Designing a minibinder for a nucleotidyltransferase domain-containing protein

The surface this binder covers is mostly loops, with exposed hydrophobic side chains and backbone groups beside a positively charged patch. It belongs to a nucleotidyltransferase domain-containing protein from a Marinimicrobia bacterium.

Target sequence: MSSKLPAMKHSYTQYPLQEIFGAPSHIAILRVLNQLVAGVSGRELARRASINSRTCRLALNRLEQLNIIENLGSGKTKAFILNRKNYFANSLITPIFLIENEYLNTVIKKCKIFFDQNCIWACIYGSVAKNMDTKNSDLDILVIIGSKKDDDLIQNKMGEFSSNILTEFGLSISPIIINLKQWDGDEKYQALKTNIYKDHIHLTGKRI

The starting binder has 65 residues and three helices: GHYIDEKQFDLMFESFREMSKEYMKYFSPEEQKEAFKEFYEEIVEAGEPGTLNEVIEFLKRKKGL

In silico complex, binder last:
Amino acid sequence: MSSKLPAMKHSYTQYPLQEIFGAPSHIAILRVLNQLVAGVSGRELARRASINSRTCRLALNRLEQLNIIENLGSGKTKAFILNRKNYFANSLITPIFLIENEYLNTVIKKCKIFFDQNCIWACIYGSVAKNMDTKNSDLDILVIIGSKKDDDLIQNKMGEFSSNILTEFGLSISPIIINLKQWDGDEKYQALKTNIYKDHIHLTGKRI
Amino acid sequence: GHYIDEKQFDLMFESFREMSKEYMKYFSPEEQKEAFKEFYEEIVEAGEPGTLNEVIEFLKRKKGL
């Protein structure tokens, strides 16, 4: 009985990334292990990676078969660790998560530079500030201005800045620009104010 | 302390060094190994897996950085 030939096959030695990053669970597991010195159990790893136990177990089996991770356990105890002697660990996996860890901070730095000294207060709020954002979420930014001059500067430059952030980072800025008198006195901002005071990322100025 | 085999030591030590490689320039090779042994006894034997933050704070304390 003959088996079906695959429609397409890929050389592992030329294209190993399709196996190493073959599922989102691989990325989640490697992110966790890249940040740990000692090994952890599969159950603890599933919790830290926020994936279900079966998905985690299957991914661990695949990653262990690639020698990307090692099982340090003895007998029935399993303790999984990133195999940093593997060619890909220090040259691929660690740098990728270093870049990932710097992604939002890099955007924040560019936002700080753009708004610096041109407003009373600016902050990121909404889902990004709450760590609840998706790939479809906007980058919500509150800007409190104190002068018409600052308002004009921001309005004139915001389009280009937003376009650059979208091009460079894939993030859509959704700004709310409010003058100080409206922020202080207009009750329609009370729900927004309550939400922002609870969770925000500071950009520049002083919280008011 | 508890005996760990050479493979376990090597893999954990490599993780310790790579996670904090920008700090390793302040340590000689012997100091790196001694720092890891101390970290292992203080953190890992206590049941913690040794996070990046724990490694960095430990090394800063050791060198007064």

Every structure and outcome here is a computed prediction, untested by experiment. Each round mutates the best design so far and is compared with it.

Round 1. Q: In binder helix 1, Glu14 and Glu18 lie against target Arg84, and Glu18 also meets Asn90. Which way does predicted binding move with Glu14→Arg and Glu18→Asp? A: Downward, and the binder has no reliable placement. A new positive charge near Arg84 may be unwelcome, but neither mutation is tested alone.

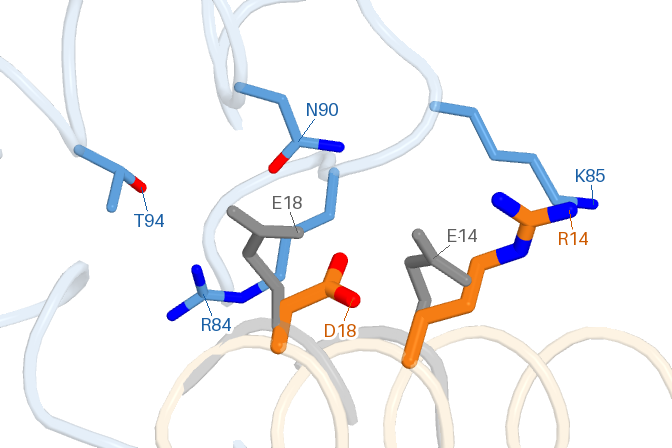
Glu14→Arg and Glu18→Asp near target Arg84 and Asn90, with old side chains gray, new ones orange and target residues blue. These views use one predicted model apiece and draw its polar contacts as dashes; the text goes by what most predictions agree on, which may be fewer bonds.

Round 2. Q: Binder Lys7 forms a salt bridge with target Glu70. How does Lys7→Tyr, together with Glu18→Asp beside target Arg84, change predicted binding? A: It erodes binding, leaving the pose uncertain. The missing bridge could be responsible, as could the shorter acid shared with round 1.

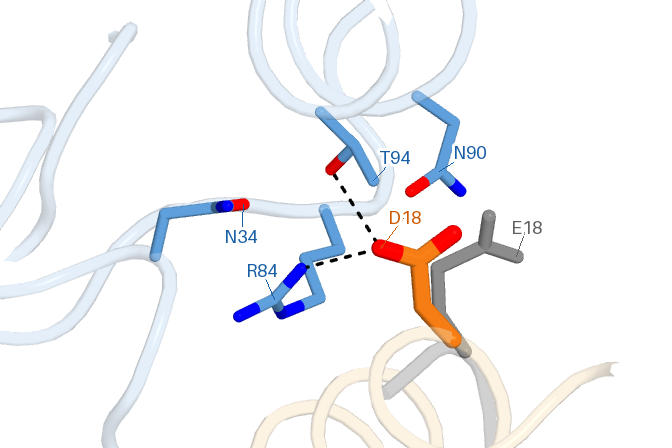
Glu18→Asp near target Arg84 and Asn90.

Round 3. Q: Binder Phe39, in helix 2, touches target Val37, while Glu18 meets target Arg84 and Asn90. Do Glu18→Ile and Phe39→Asp make a weaker binder? A: Yes, it is predicted to be weaker, with no dependable pose. Placing a charge against hydrophobic Val37 is one plausible cost.

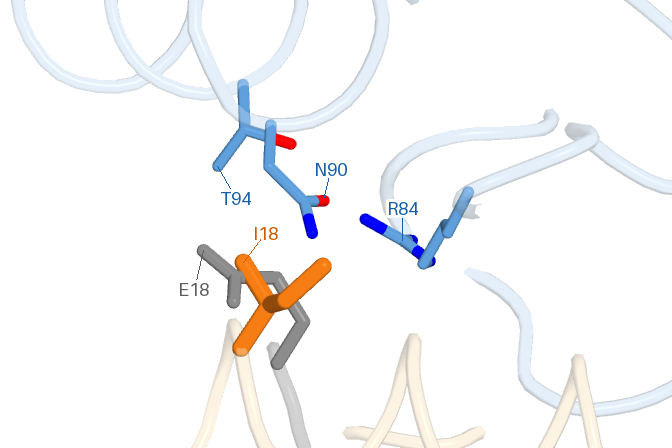
Glu18→Ile, overlaid on the earlier pose, near target Arg84 and Asn90.

Round 4. Q: Binder Asp10 forms a salt bridge with target Lys85, and Glu18 rests on target Arg84 and Asn90. Are Asp10→Ser and Glu18→Thr harmful or helpful? A: Neither; the prediction is roughly neutral, so they are not kept. Ser10 hydrogen-bonds to Lys85, Thr18 only grazes its neighbors, and binder Met19 reaches Arg84. Neither acid seems essential here.

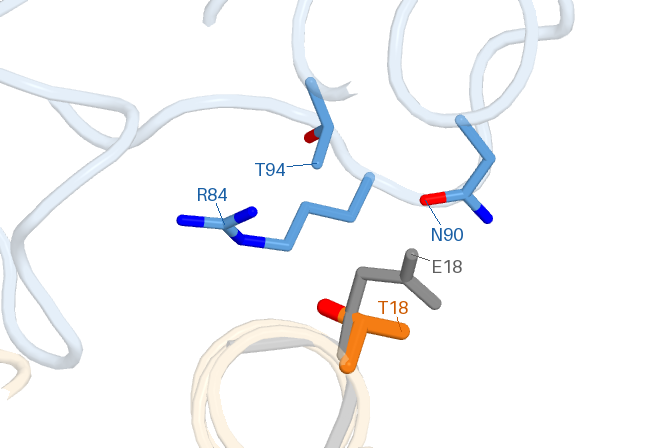
Glu18→Thr near target Arg84 and Asn90.

Round 5. Q: Binder Ser15, in helix 1, hydrogen-bonds to target Arg84. Which way does predicted binding move with Ser15→Glu? A: Sharply downward, with no clear pose. Opposite charges attract, but glutamate may not fit the geometry that suits a small hydroxyl.

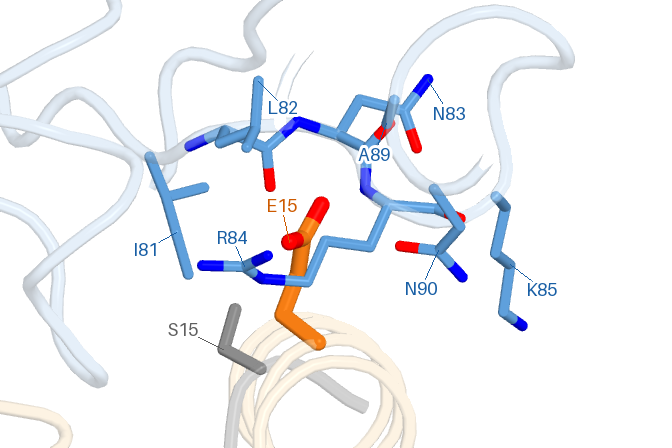
Ser15→Glu, overlaid on the earlier pose, near target Asn83, Arg84 and Lys85.

Round 6. Q: Binder Phe16 leans on target Val37. How does Phe16→Val change predicted binding? A: It leaves binding about as is. Val16 hardly reaches Val37, and the binder shifts, losing Lys7's salt bridge while its His2 and Ile4 meet target Leu72. These gains may offset the losses.

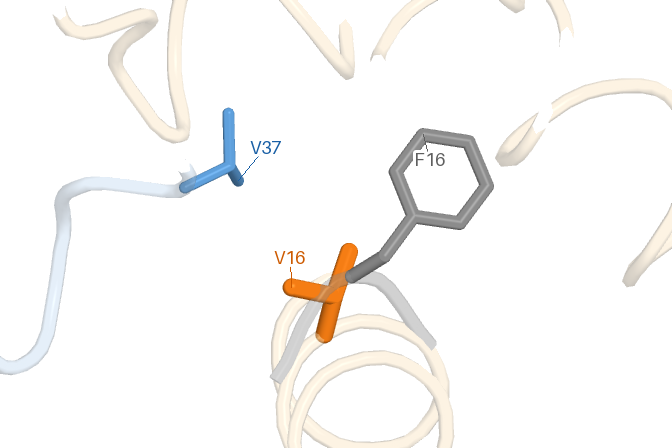
Phe16→Val beside target Val37, with the old binder overlaid on the new pose.

Round 7. Q: Binder Met19 covers target Gln35, Leu36 and Val37. Does Met19→Phe make a weaker binder? A: No, predicted binding is essentially unchanged. The ring keeps those partners and adds target Asn34, while binder Ser15 and Glu18 lose some contact. Either large hydrophobic side chain apparently serves.

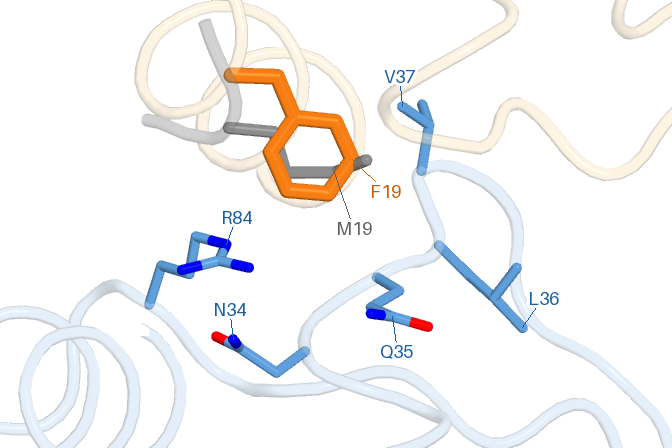
Met19→Phe near target Asn34, Gln35, Leu36 and Val37.

Round 8. Q: Binder Leu11 sits against target Glu70, Ile81 and Asn83, and Ser15 bonds to target Arg84. Are Leu11→Gly and Ser15→Arg harmful or helpful? A: Neither, by prediction. Gly11 offers little contact, and Arg15 hydrogen-bonds to the backbone of target Asn34, though close to positively charged Arg84. The binder shifts, which may accommodate the larger residue.

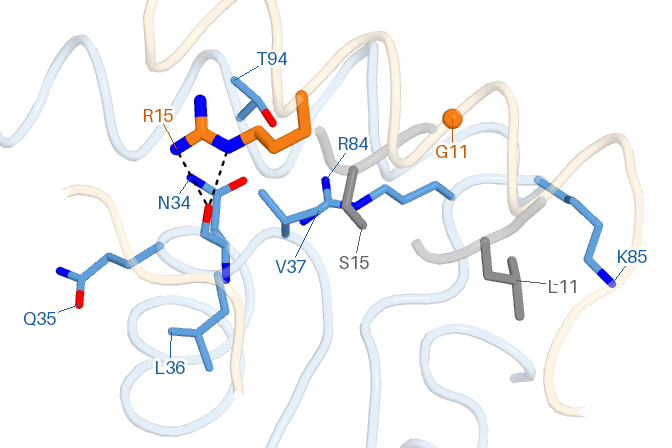
Leu11→Gly and Ser15→Arg near target Asn34 and Arg84.

Round 9. Q: Binder Glu14 touches target Arg84. Pro49, in a binder loop, rests on target Leu36 and makes backbone hydrogen bonds with Val37 and Ala38. Which way does predicted binding move with Glu14→Lys and Pro49→Ile? A: Downward, without a trustworthy pose. Charge repulsion, a looser loop or both could explain it.

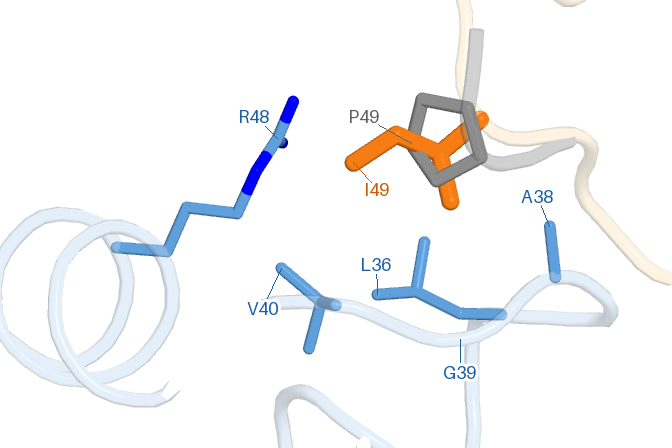
Pro49→Ile near target Leu36, Ala38 and Val40.

Round 10. Q: In the same loop, binder Gly50 bonds backbone to backbone with target Val37. How does Gly50→Asn change predicted binding? A: It erodes binding severely, and no convincing pose emerges. The loop probably needs glycine's small size or unusual backbone angles.

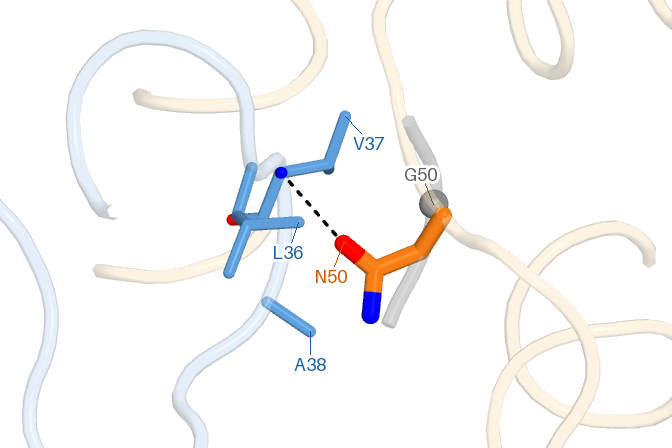
Gly50→Asn near target Leu36, Val37 and Ala38.

Round 11. Q: Binder Glu18 contacts target Arg84 and Asn90, and Phe39 contacts target Val37. Do Glu18→Arg and Phe39→Met make a weaker binder? A: No, predicted binding is about the same. In a shifted pose, Arg18 hydrogen-bonds to Asn90's backbone and touches target Pro95, while Met39 finds no lasting partner. The ring seems dispensable in this combination.

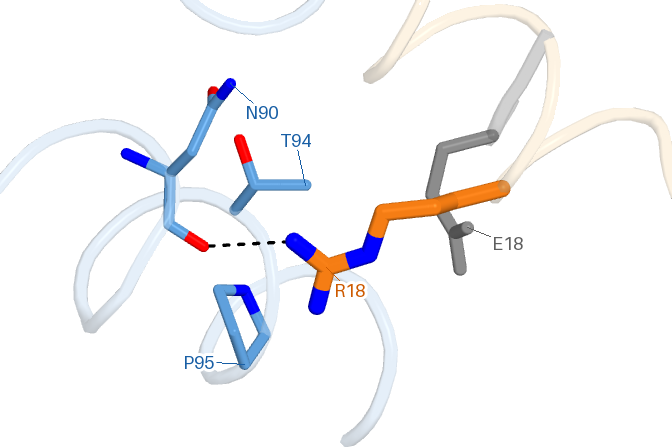
Glu18→Arg near target Asn90 and Pro95, with the old binder overlaid on the new pose.

Round 12. Q: Binder Met12, in helix 1, lies against target Val37 and Ala38. Is Met12→Glu harmful or helpful? A: Very helpful in the prediction, and this replaces the starting binder as the best design so far. Glu12 contacts target Ala38, Leu72 and Ile81 and hydrogen-bonds to the backbone of Gly39. Giving exposed backbone a polar partner, which methionine does poorly, probably contributes.

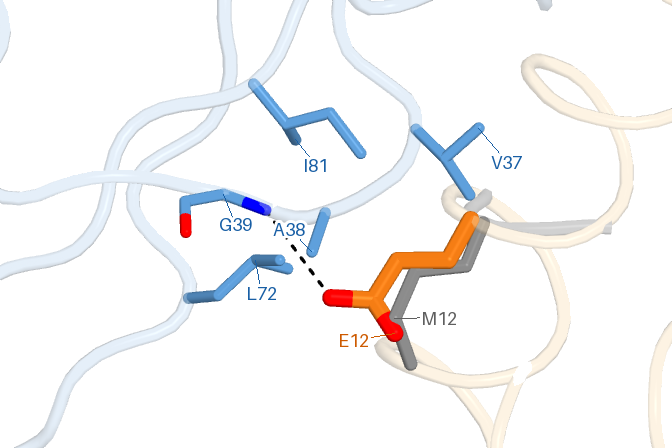
Met12→Glu near target Ala38, Gly39, Leu72 and Ile81.

Round 13. Q: Binder Pro49 now touches target Leu36 and Val40 and bonds to Ala38's backbone. Which way does predicted binding move with Pro49→Leu? A: Steeply downward. Leucine keeps these partners and adds a backbone bond to target Val37, but binder Leu52 loses its backbone bond to target Gln35. Proline's rigidity may align the neighboring residues.

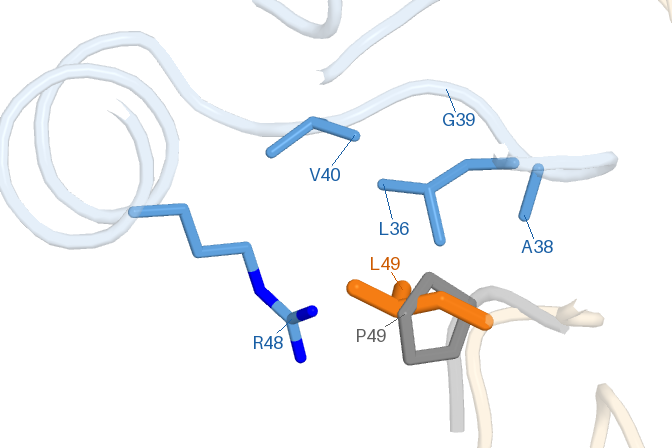
Pro49→Leu near target Leu36, Ala38 and Val40.

Round 14. Q: Binder Lys7 pairs with target Glu70 and touches Leu72, while Glu12 bonds to target Gly39. How do Lys7→Glu and Glu12→Thr change predicted binding? A: They boost it, and both are carried forward. The pose shifts: Glu7 meets target Lys85, and Thr12 touches target Val37 and hydrogen-bonds to Arg84. Binder Asp5 gains a salt bridge to Lys85, and binder His2 reaches target Leu72 and Ala79. An acid plausibly suits the positive patch, and threonine offers both a methyl and a hydroxyl, but the credit cannot be divided.

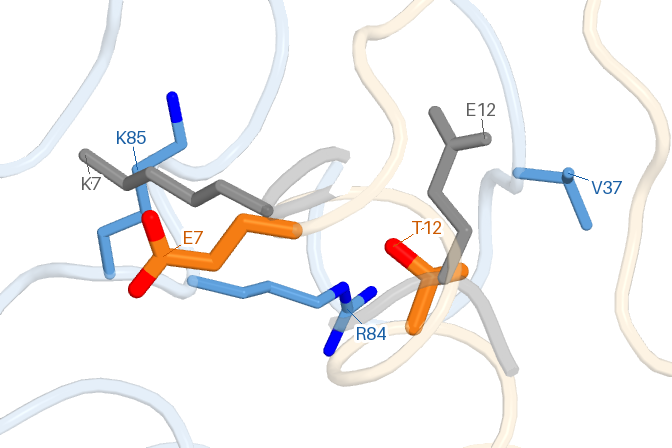
Lys7→Glu and Glu12→Thr near target Val37, Arg84 and Lys85, with the old binder overlaid on the new pose.

Round 15. Q: Binder Gln8 now hydrogen-bonds to the backbone of target Leu82 and Arg84, and Leu11 lies against Arg84 and Lys85. Do Gln8→Leu and Leu11→Phe make a weaker binder? A: Yes, far weaker by prediction. Leu8 touches target Leu72, Phe11 spreads over a patch including Glu70 and Ile81, and binder Thr12 loses its bond to Arg84. Added bulk apparently cannot replace the hydrogen bonds, though either mutation could be responsible.

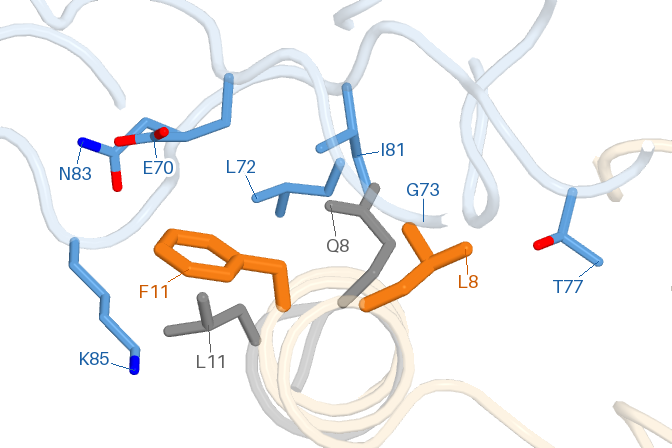
Gln8→Leu and Leu11→Phe near target Glu70, Leu72 and Ile81, with the old binder overlaid on the new pose.

Round 16. Q: Binder Glu18 now only brushes target Leu98. Is Glu18→Gln harmful or helpful? A: Very harmful to the modelled complex. Gln18 hydrogen-bonds to target Asn90 and Arg84's backbone, but the binder shifts and loses its His2 contacts and Asp5 salt bridge. Since threonine and arginine are tolerated here in earlier pairs, the cost may be specific to this design's pose.

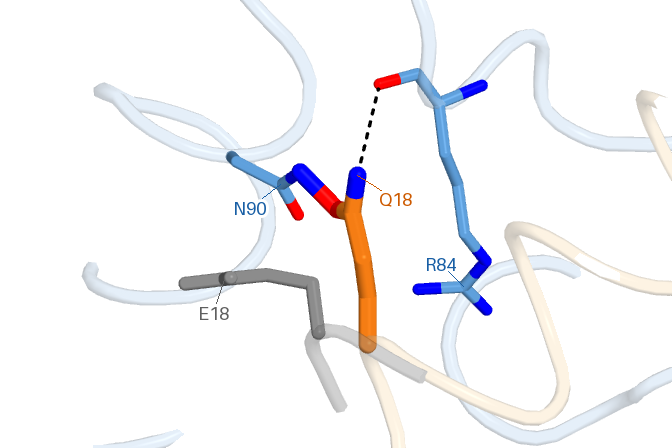
Glu18→Gln near target Arg84 and Asn90, with the old binder overlaid on the new pose.

Round 17. Q: Binder Phe36, in helix 2, touches target Val37, and Pro49 meets target Leu36 and Val40 while bonding to the backbone between them. Which way does predicted binding move with Phe36→Val and Pro49→Tyr? A: Far downward, with the placement unresolved. Less cover for Val37 and a less rigid loop are both possible causes.

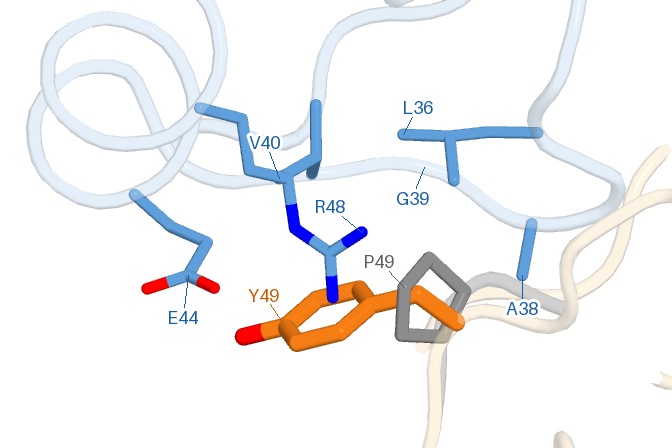
Pro49→Tyr near target Leu36, Val40 and Arg48.

The best design overall comes from round 14. It differs from the start by Lys7→Glu and Met12→Thr and is predicted to bind far better, with a confidently modelled interface.

Final sequence: GHYIDEEQFDLTFESFREMSKEYMKYFSPEEQKEAFKEFYEEIVEAGEPGTLNEVIEFLKRKKGL

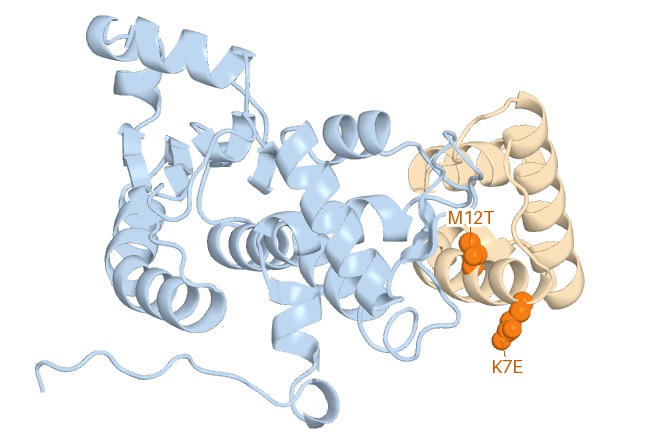
The final complex, with the target pale blue, the binder pale orange and the side chains changed by Lys7→Glu and Met12→Thr as orange spheres.

So what does this target want? Along target Gln35 to Ala38, the predictions favor backbone pairing with binder Pro49, Gly50 and Leu52, using a rigid proline followed by glycine. They also favor hydrophobic cover for target Val37, supplied by binder Phe16, Phe36, Tyr40 and Ile43, with a large hydrophobic residue nearby at position 19.

Around target Arg84 and Lys85, they favor polar and acidic binder residues: an amide at 8, a hydrogen-bonding side chain at 12, a small hydroxyl at 15 and acids at 5 and 7. Binder Leu11 lies against this patch, and His2 extends the interface to target Leu72 and Ala79.

The predictions argue against replacing binder Pro49 or Gly50, placing glutamate at 15, combining leucine at 8 with phenylalanine at 11, or putting glutamine at 18 in the final design. A mutation that gains contacts locally can still cost more elsewhere in the modelled interface.